Engineer: The target is a DUF3194 domain-containing protein from the TACK group: METVEDIGLPELTSEQIEELCSVAEEAARKHVLSKVSPKRIESLNISVETEGTKPVTITVDVEVSLSPIMKNFNVEKLADEAVKEAFSSVEKYLRELKCQSEK

The starting antibody Fv is: VH: EVQLQQSGPELVKPGASVKMSCKASGYIFKGDTIHWVKQKPGQGLEWIGYIFLFNGLAKYNEKFKGKATLTSDKSSSTAYMELSSLTSEDSAVYYCARYNIHIYWGQGTLVTVSA VL: DIVMTQSPATLSVTPGDRVSLSCRASQSIGEHLHWYRQKSHESPRLLIKYADLLESGIPSRFSGSGSGSDFTLSINSVEPEDVGVYYCQNALTRVLTFGSGTKLEIK

Backbone model:
Amino acid sequence: METVEDIGLPELTSEQIEELCSVAEEAARKHVLSKVSPKRIESLNISVETEGTKPVTITVDVEVSLSPIMKNFNVEKLADEAVKEAFSSVEKYLRELKCQSEK
Amino acid sequence: EVQLQQSGPELVKPGASVKMSCKASGYIFKGDTIHWVKQKPGQGLEWIGYIFLFNGLAKYNEKFKGKATLTSDKSSSTAYMELSSLTSEDSAVYYCARYNIHIYWGQGTLVTVSA
Amino acid sequence: DIVMTQSPATLSVTPGDRVSLSCRASQSIGEHLHWYRQKSHESPRLLIKYADLLESGIPSRFSGSGSGSDFTLSINSVEPEDVGVYYCQNALTRVLTFGSGTKLEIK
């Protein structure tokens, strides 16, 4: 799990926080589905939680369960990669917000 | 086995609001979402938005922002949708669907807006 | 947004016919496509998931094919109970996008 700290933006609106969570979840989901066919996934659970206002802490949790035929697949590594992709996308979104507010 | 039970039909007046429910049974994961879909008589399926059952985070189709409000109660595993400022255009069947990798549909809630 | 285009809009057939329903996505969605049948006054029923995987309890006369942007639902011998509207759905994103449907009728 990783956190994103304040990057010099004003306090985020509730709509911006919702969009951050959506960006994170979608990025994590996209990463998992790029590595494993959905036909081989028994469950995929991605949760995104926020805490605080300035800084806003974002927690991403990814849990993946695969078909038994995938028994040698490194699920932990896949989940870790998905979390990193989520935070990479969150950082991009926050950078774009910062650019807009500094104009 | 996962099942979704939606609240019963509603007959409401223009200008009023209506709140309907979608109760999930079976094991509920943190990442489970409830989607809401509108279908007017004789027409196709239109996505309204989704909500995470456990944390209440929601995303909306922009068309339905201001019309629909999604909430959840994780203690009862129930999602809610409230439609405001009803008009005849809101008369439809509203489905909920539980989606993750697998998708399960509720039976639908008929809303009729009549003077 | 991904637009799902279905054809034909209506298909009238005789029981026993083999039929094919088409669905096209406006951009590649890989194998992330679901097919549903909806009978009058019922919820949509999942038939095929992920382009070609038959859902449990669905008769084997139903099959799906395609990937990328072009998909086909086939019924190898239509039965009277197959009357209804068939929808395809983009499953690549959490924004649920549906085609406009193909109405299947029996002559």

Where does it sit?

Analyst: Against a helix rich in glutamates, a neighbouring strand around Leu44 and Asn45, and a short helix carrying Pro38 and Lys39. Antibody residues are marked HC or LC for heavy or light chain, and unmarked residues are the target's. Numbering is sequential along each chain. Every effect here comes from a structure prediction, so structures and outcomes alike are computed, not measured.

Engineer: Is the mutant with HC Asp32Tyr, HC Phe52Tyr and LC Tyr50Lys worse at binding than the starting parent?

Analyst: Yes, it is predicted to be far worse. In the parent, HC Asp32 grazes Asn45, HC Phe52 rests on Glu25, and LC Tyr50 covers Pro38 and Lys39. The mutant has no reliable placement. A lysine beside Lys39 might be repelled, but no substitution is isolated.

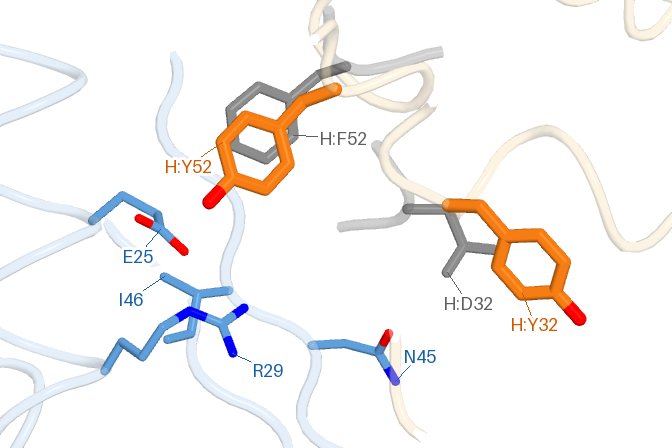
HC Phe52Tyr and HC Asp32Tyr, laid onto the parent's pose near Glu25 and Asn45, with old side chains gray, new ones orange and target residues blue. Only one of the repeated predictions is pictured each time, with dashes for its possible hydrogen bonds; the text counts only contacts that most of the models share.

Engineer: Does binding get worse or better with HC Phe29Ile, HC Tyr50Leu and LC Tyr50Glu?

Analyst: Far worse, the prediction says, again with an uncertain pose. The parent's rings meet Asn45, Ser22 (faintly) and the Pro38–Lys39 patch, respectively. Glutamate could in principle pair with Lys39, but losing the aromatic surfaces may cost more.

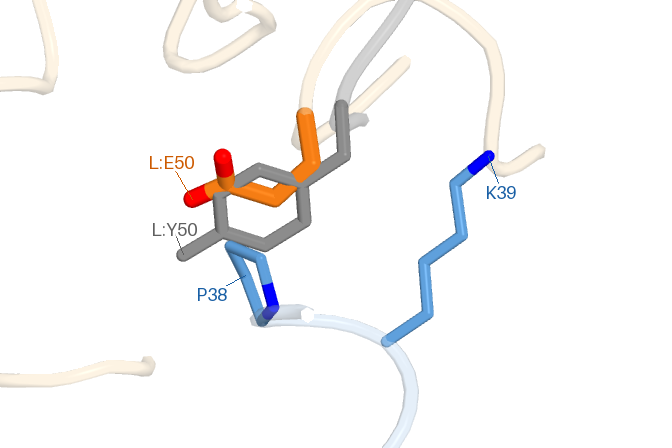
LC Tyr50Glu with Pro38 and Lys39.

Engineer: Can HC Lys30Asn, HC Phe52Asp and LC Leu53Asp be regarded as beneficial?

Analyst: No, together they are predicted to be detrimental. HC position 30 only brushes the strand either way, and LC position 53 stays against Lys39. HC Asp52 loses the Glu25 contact, plausibly because one acid repels another.

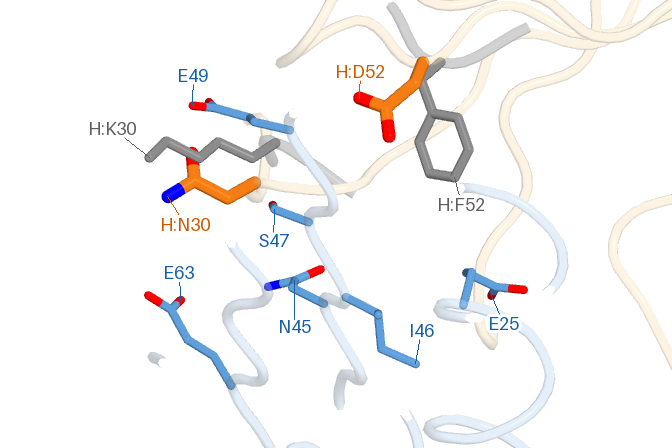
HC Lys30Asn and HC Phe52Asp with Glu25, Asn45, Ser47 and Glu49.

Engineer: Is HC Phe52Arg worth pursuing?

Analyst: Yes, it is predicted to bind better and becomes the parent. Where the ring simply lay on Glu25, arginine forms salt bridges with Glu18 and Glu25, hydrogen-bonds to Ser22 and leans on Cys21. A long, positive side chain seems to suit this acidic helix. Elsewhere, HC Phe29 spreads onto Ile46 and Ser47 and HC Tyr27 bonds to Glu63, while HC Asn55 and HC Asn100 lose their bonds to the strand's backbone.

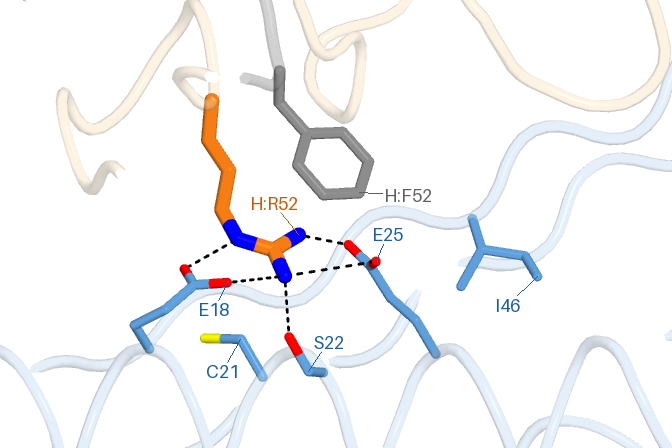
HC Phe52Arg with Glu18, Cys21, Ser22 and Glu25.

Engineer: Is HC Phe29Tyr worse than this parent?

Analyst: No, they are comparable in the prediction, so the parent stays. Phenylalanine, in CDR-H1, spans Asn45, Ile46, Ser47 and Glu63, whereas tyrosine keeps only Asn45. The contacts don't explain why that costs so little.

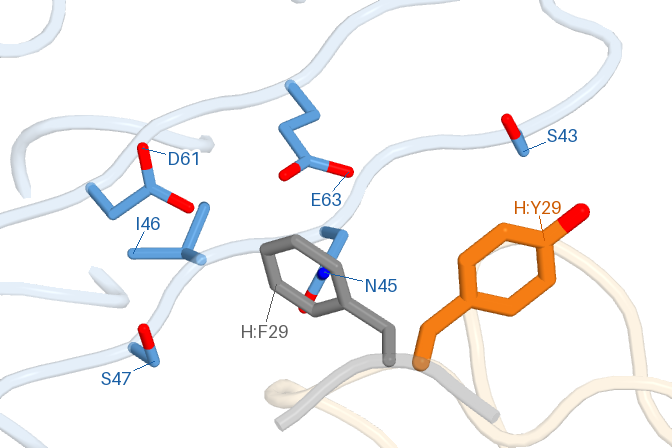
HC Phe29Tyr with Asn45, Ile46, Ser47 and Glu63.

Engineer: Which way does binding go with HC His102Phe, LC His32Phe and LC Asp52Glu?

Analyst: It is expected to be far worse, and the pose is unreliable. In the parent, HC His102 hydrogen-bonds to the Glu42 backbone, LC His32 skims Leu33, and LC Asp52 pairs with Lys39. Phenylalanine's side chain cannot replace that hydrogen bond, which is one possible cause.

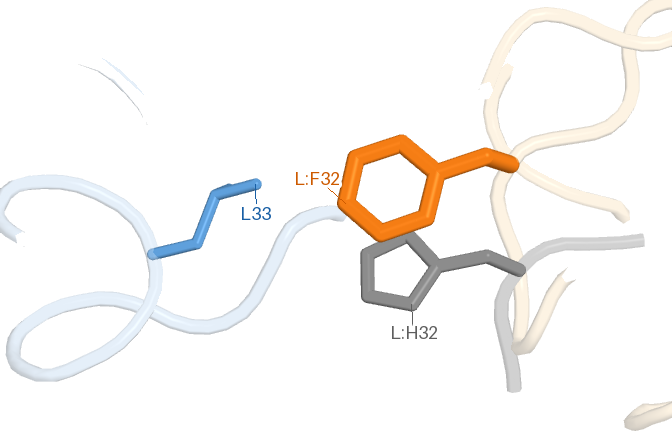
LC His32Phe with Leu33.

Engineer: Can HC Asn100Asp be called beneficial?

Analyst: No, it is computed to be inconsequential. This CDR-H3 asparagine hydrogen-bonds to Asn45, while aspartate sits loosely by Arg29, Leu44 and Asn45. HC Lys59 gains contact with Glu18. A polar residue of similar size appears tolerable here.

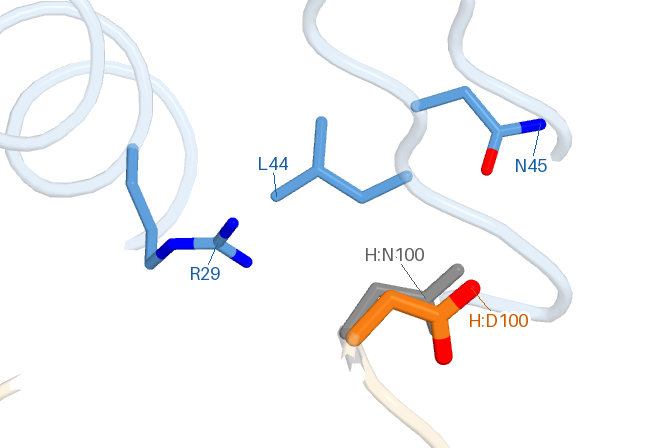
HC Asn100Asp with Arg29, Leu44 and Asn45.

Engineer: Is the mutant with HC Phe29Lys, HC Lys30Asn and HC Arg98Phe worth pursuing?

Analyst: No, it is predicted to bind worse. HC Lys29 pairs with Glu63 but leaves Ile46 and Ser47. HC position 30 trades a salt bridge with Glu49 for a hydrogen bond, and HC position 98 loses a faint touch on Asn45. The new charge pair apparently cannot cover the losses.

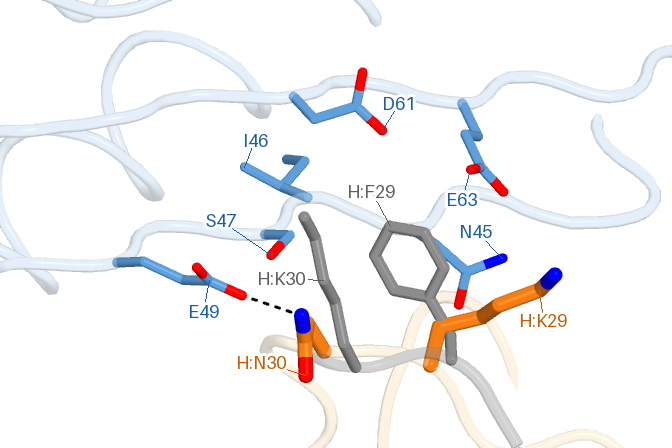
HC Phe29Lys and HC Lys30Asn with Asn45, Ser47, Glu49 and Glu63.

Engineer: Do HC Phe29Tyr, HC Ile101Arg and LC Leu54Arg leave it worse than the parent?

Analyst: Yes, far worse in the prediction. HC Ile101 nestles against Ile41 and Leu44. Arginine keeps Ile41 and reaches the Pro38 backbone but gives up Leu44, and HC His102 loses its bond to Glu42. HC Tyr29, again touching only Asn45, was neutral alone, and LC position 54 is off the interface. I therefore suspect the charge placed on a hydrophobic patch.

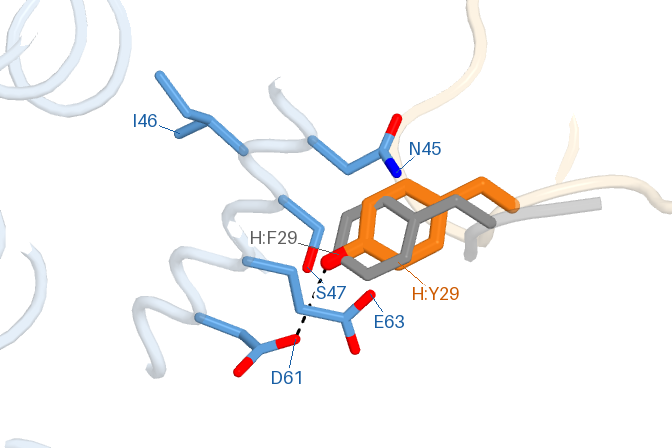
HC Phe29Tyr with Asn45, Ile46, Ser47 and Glu63.

Engineer: Does binding get worse or better with HC Phe29Ile, HC Ala58Lys and LC Tyr50Thr?

Analyst: Far worse, by the prediction. HC Ile29 retains only Asn45, HC position 58 still just skirts Glu18, and LC Thr50 still meets Pro38 and Lys39. Elsewhere, HC Lys59 gains a salt bridge to Glu19 while HC Tyr50 loses its bond to Glu18. Smaller side chains may cover the target less well than the rings did.

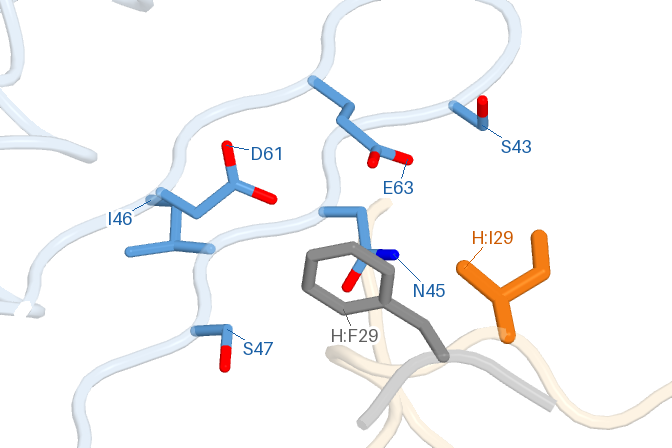
HC Phe29Ile with Asn45, Ile46, Ser47 and Glu63.

Engineer: Can HC Asp32Ser, HC Leu57Phe and HC Ile101Val be regarded as beneficial?

Analyst: No, they are predicted to be strongly detrimental. HC Ser32 loses a marginal contact with Asn45, and HC Phe57 touches Ile17 as leucine did. HC Val101 leaves Ile41 and Leu44 for Ser43. Valine may be too short for that patch, though HC Tyr50 and HC Arg52 also lose helix contacts.

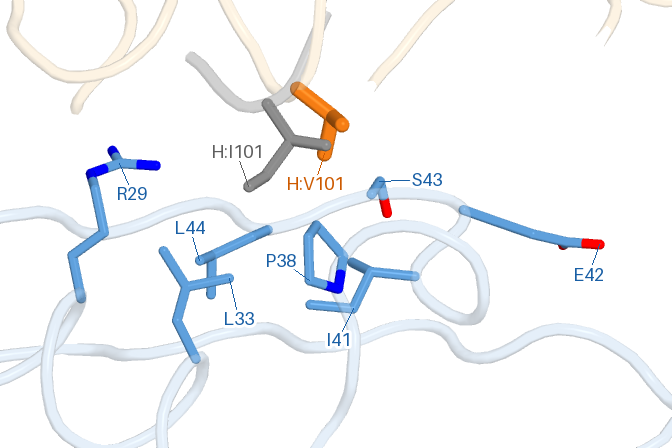
HC Ile101Val with Ile41, Ser43 and Leu44.

Engineer: Is LC Leu53Ile worth pursuing?

Analyst: Not for binding, which is predicted to be unchanged. Both isomers lie against Lys39, so the branching seems unimportant.

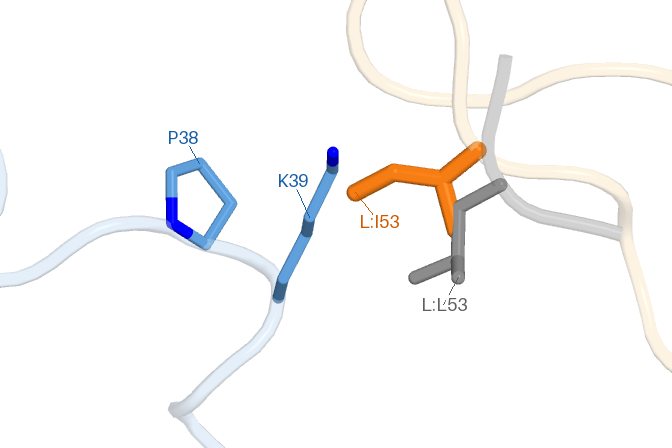
LC Leu53Ile with Pro38 and Lys39.

Engineer: Is HC Ala58Ser worse than the parent?

Analyst: No, the predictions are comparable, and the parent stays. Both residues sit at the fringe of Glu18. The LC Leu92 backbone gains a hydrogen bond to Arg29 without evident benefit.

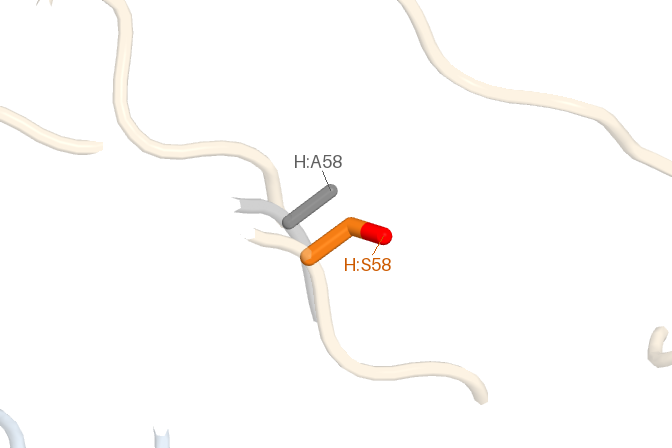
HC Ala58Ser, with no target residue near enough to draw.

Engineer: Does binding get worse or better with HC Phe29Tyr, HC Thr33Leu and HC Asn55Gln?

Analyst: Better, most likely, and this mutant becomes the parent. HC Tyr29 now keeps the ring's whole footprint and adds a hydrogen bond to Asp61. The longer HC Gln55 bonds to the Val48 backbone, which asparagine only approached. HC position 33 has no lasting contact either way. Since the tyrosine alone was neutral, the credit goes to the combination.

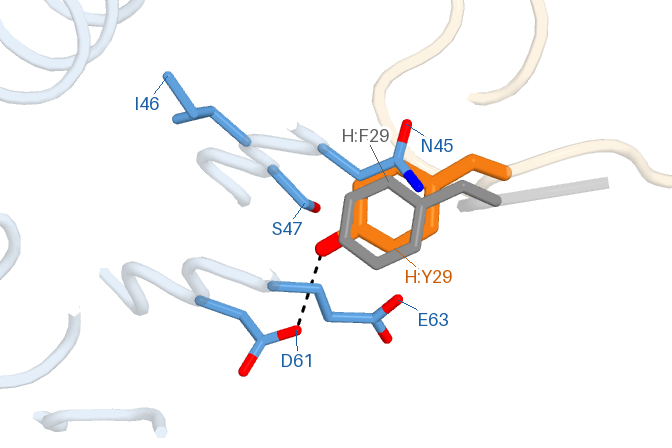
HC Phe29Tyr with Asn45, Ser47, Asp61 and Glu63.

Engineer: Can HC Tyr99Phe, LC His32Leu and LC Leu96Thr be considered beneficial?

Analyst: Yes, they are predicted to help, and all carry forward into the parent. LC Leu32 takes over histidine's contact with Leu33, a natural hydrophobic match. HC Phe99 drops a faint contact with Arg29, and LC position 96 stays clear of the target. Elsewhere, HC Lys59 gains Glu19, HC Ile101 gains Ser43 and LC Thr93 gains Glu26, while hydrogen bonds to Ser22, Val48 and Glu63 go. These shifts don't single out a cause.

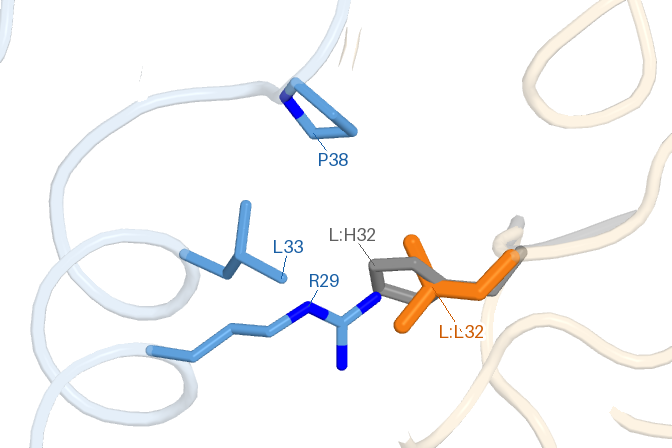
LC His32Leu with Arg29, Leu33 and Pro38.

Engineer: Is the mutant with HC Tyr29Asp, HC Ala58Leu and HC Lys59Arg worth pursuing?

Analyst: No, its modelled binding is worse. HC Arg59 keeps lysine's salt bridge to Glu19 and adds links to Glu18 and Ser22, while HC position 58 remains peripheral. However, HC Asp29 holds only Asn45 and puts a negative charge near Glu63, and HC Lys30 loses Asp61. The damage along the strand probably outweighs the gains on the helix.

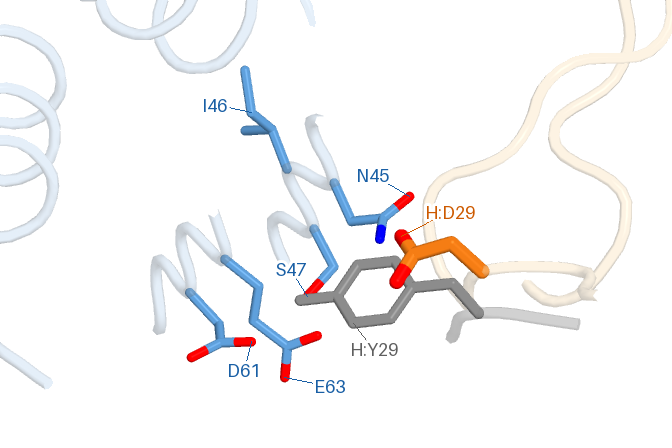
HC Tyr29Asp with Asn45, Asp61 and Glu63.

Engineer: Are HC Tyr27Asn, HC Tyr50Lys and LC Tyr50Asp worse than the parent?

Analyst: Yes, the prediction is worse. HC Asn27 loses light contacts with Asn45 and Glu63. HC Lys50 swaps tyrosine's packing and hydrogen bond at Glu18 for a salt bridge, and also bonds to Ser22. LC Asp50 leaves Lys39 and only grazes Pro38 and Arg29. Losing that ring's cover may contribute, though it isn't isolated.

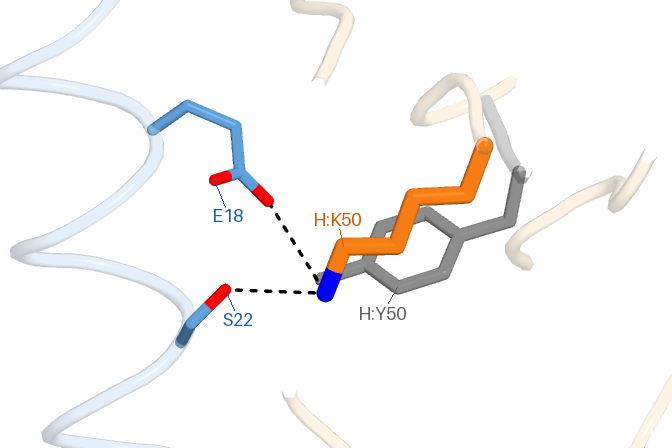
HC Tyr50Lys with Glu18 and Ser22.

Engineer: Does binding get worse or better with HC Asn100Leu?

Analyst: It is predicted to be far worse. In this parent the asparagine hydrogen-bonds to the Leu44 backbone, whereas leucine makes no stable contact. LC Thr93 and LC Arg94 also lose contacts with Glu26, despite some gains elsewhere. Since aspartate was tolerated without a firm hydrogen bond, I infer that the position needs a compact polar side chain more than any particular bond.

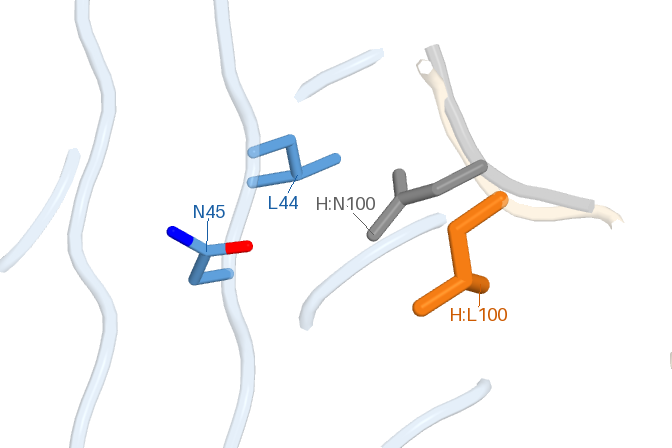
HC Asn100Leu with Leu44 and Asn45.

Engineer: Which design comes out best?

Analyst: The one carrying HC Phe29Tyr, HC Thr33Leu, HC Phe52Arg, HC Asn55Gln, HC Tyr99Phe, LC His32Leu and LC Leu96Thr. It is predicted to bind far better than the start, with a confidently modelled interface. Its sequence is: VH: EVQLQQSGPELVKPGASVKMSCKASGYIYKGDLIHWVKQKPGQGLEWIGYIRLFQGLAKYNEKFKGKATLTSDKSSSTAYMELSSLTSEDSAVYYCARFNIHIYWGQGTLVTVSA VL: DIVMTQSPATLSVTPGDRVSLSCRASQSIGELLHWYRQKSHESPRLLIKYADLLESGIPSRFSGSGSGSDFTLSINSVEPEDVGVYYCQNALTRVTTFGSGTKLEIK

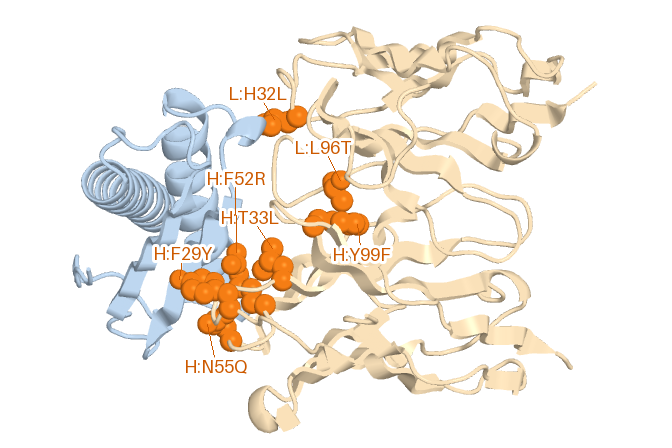
The final complex, with the target pale blue, the binder pale orange and side chains that differ from the start as orange spheres.

Engineer: So what does this target want from a binder?

Analyst: The predictions favor positive side chains facing the acidic helix. The clearest case is HC Arg52 between Glu18 and Glu25, with HC Lys59 and HC Lys65 pairing with Glu19 and Glu15. Along the strand they favor an aromatic ring at HC position 29, lysine at HC position 30 and a small polar residue at HC position 100. HC Ile101 covers Ile41 and Leu44, and HC His102 bonds to the Glu42 backbone. On the light chain, the favored design has LC Leu32 against Leu33, LC Tyr50 over Pro38, and LC Glu31 and LC Asp52 pairing with Lys39.

The firmest predicted warning is against leucine at HC position 100. Evidence from combined substitutions also argues against acids at HC positions 29 and 52, against shortening or charging HC Ile101, and against replacing LC Tyr50. An added salt bridge does not by itself ensure better predicted binding, especially when packing is lost along with it.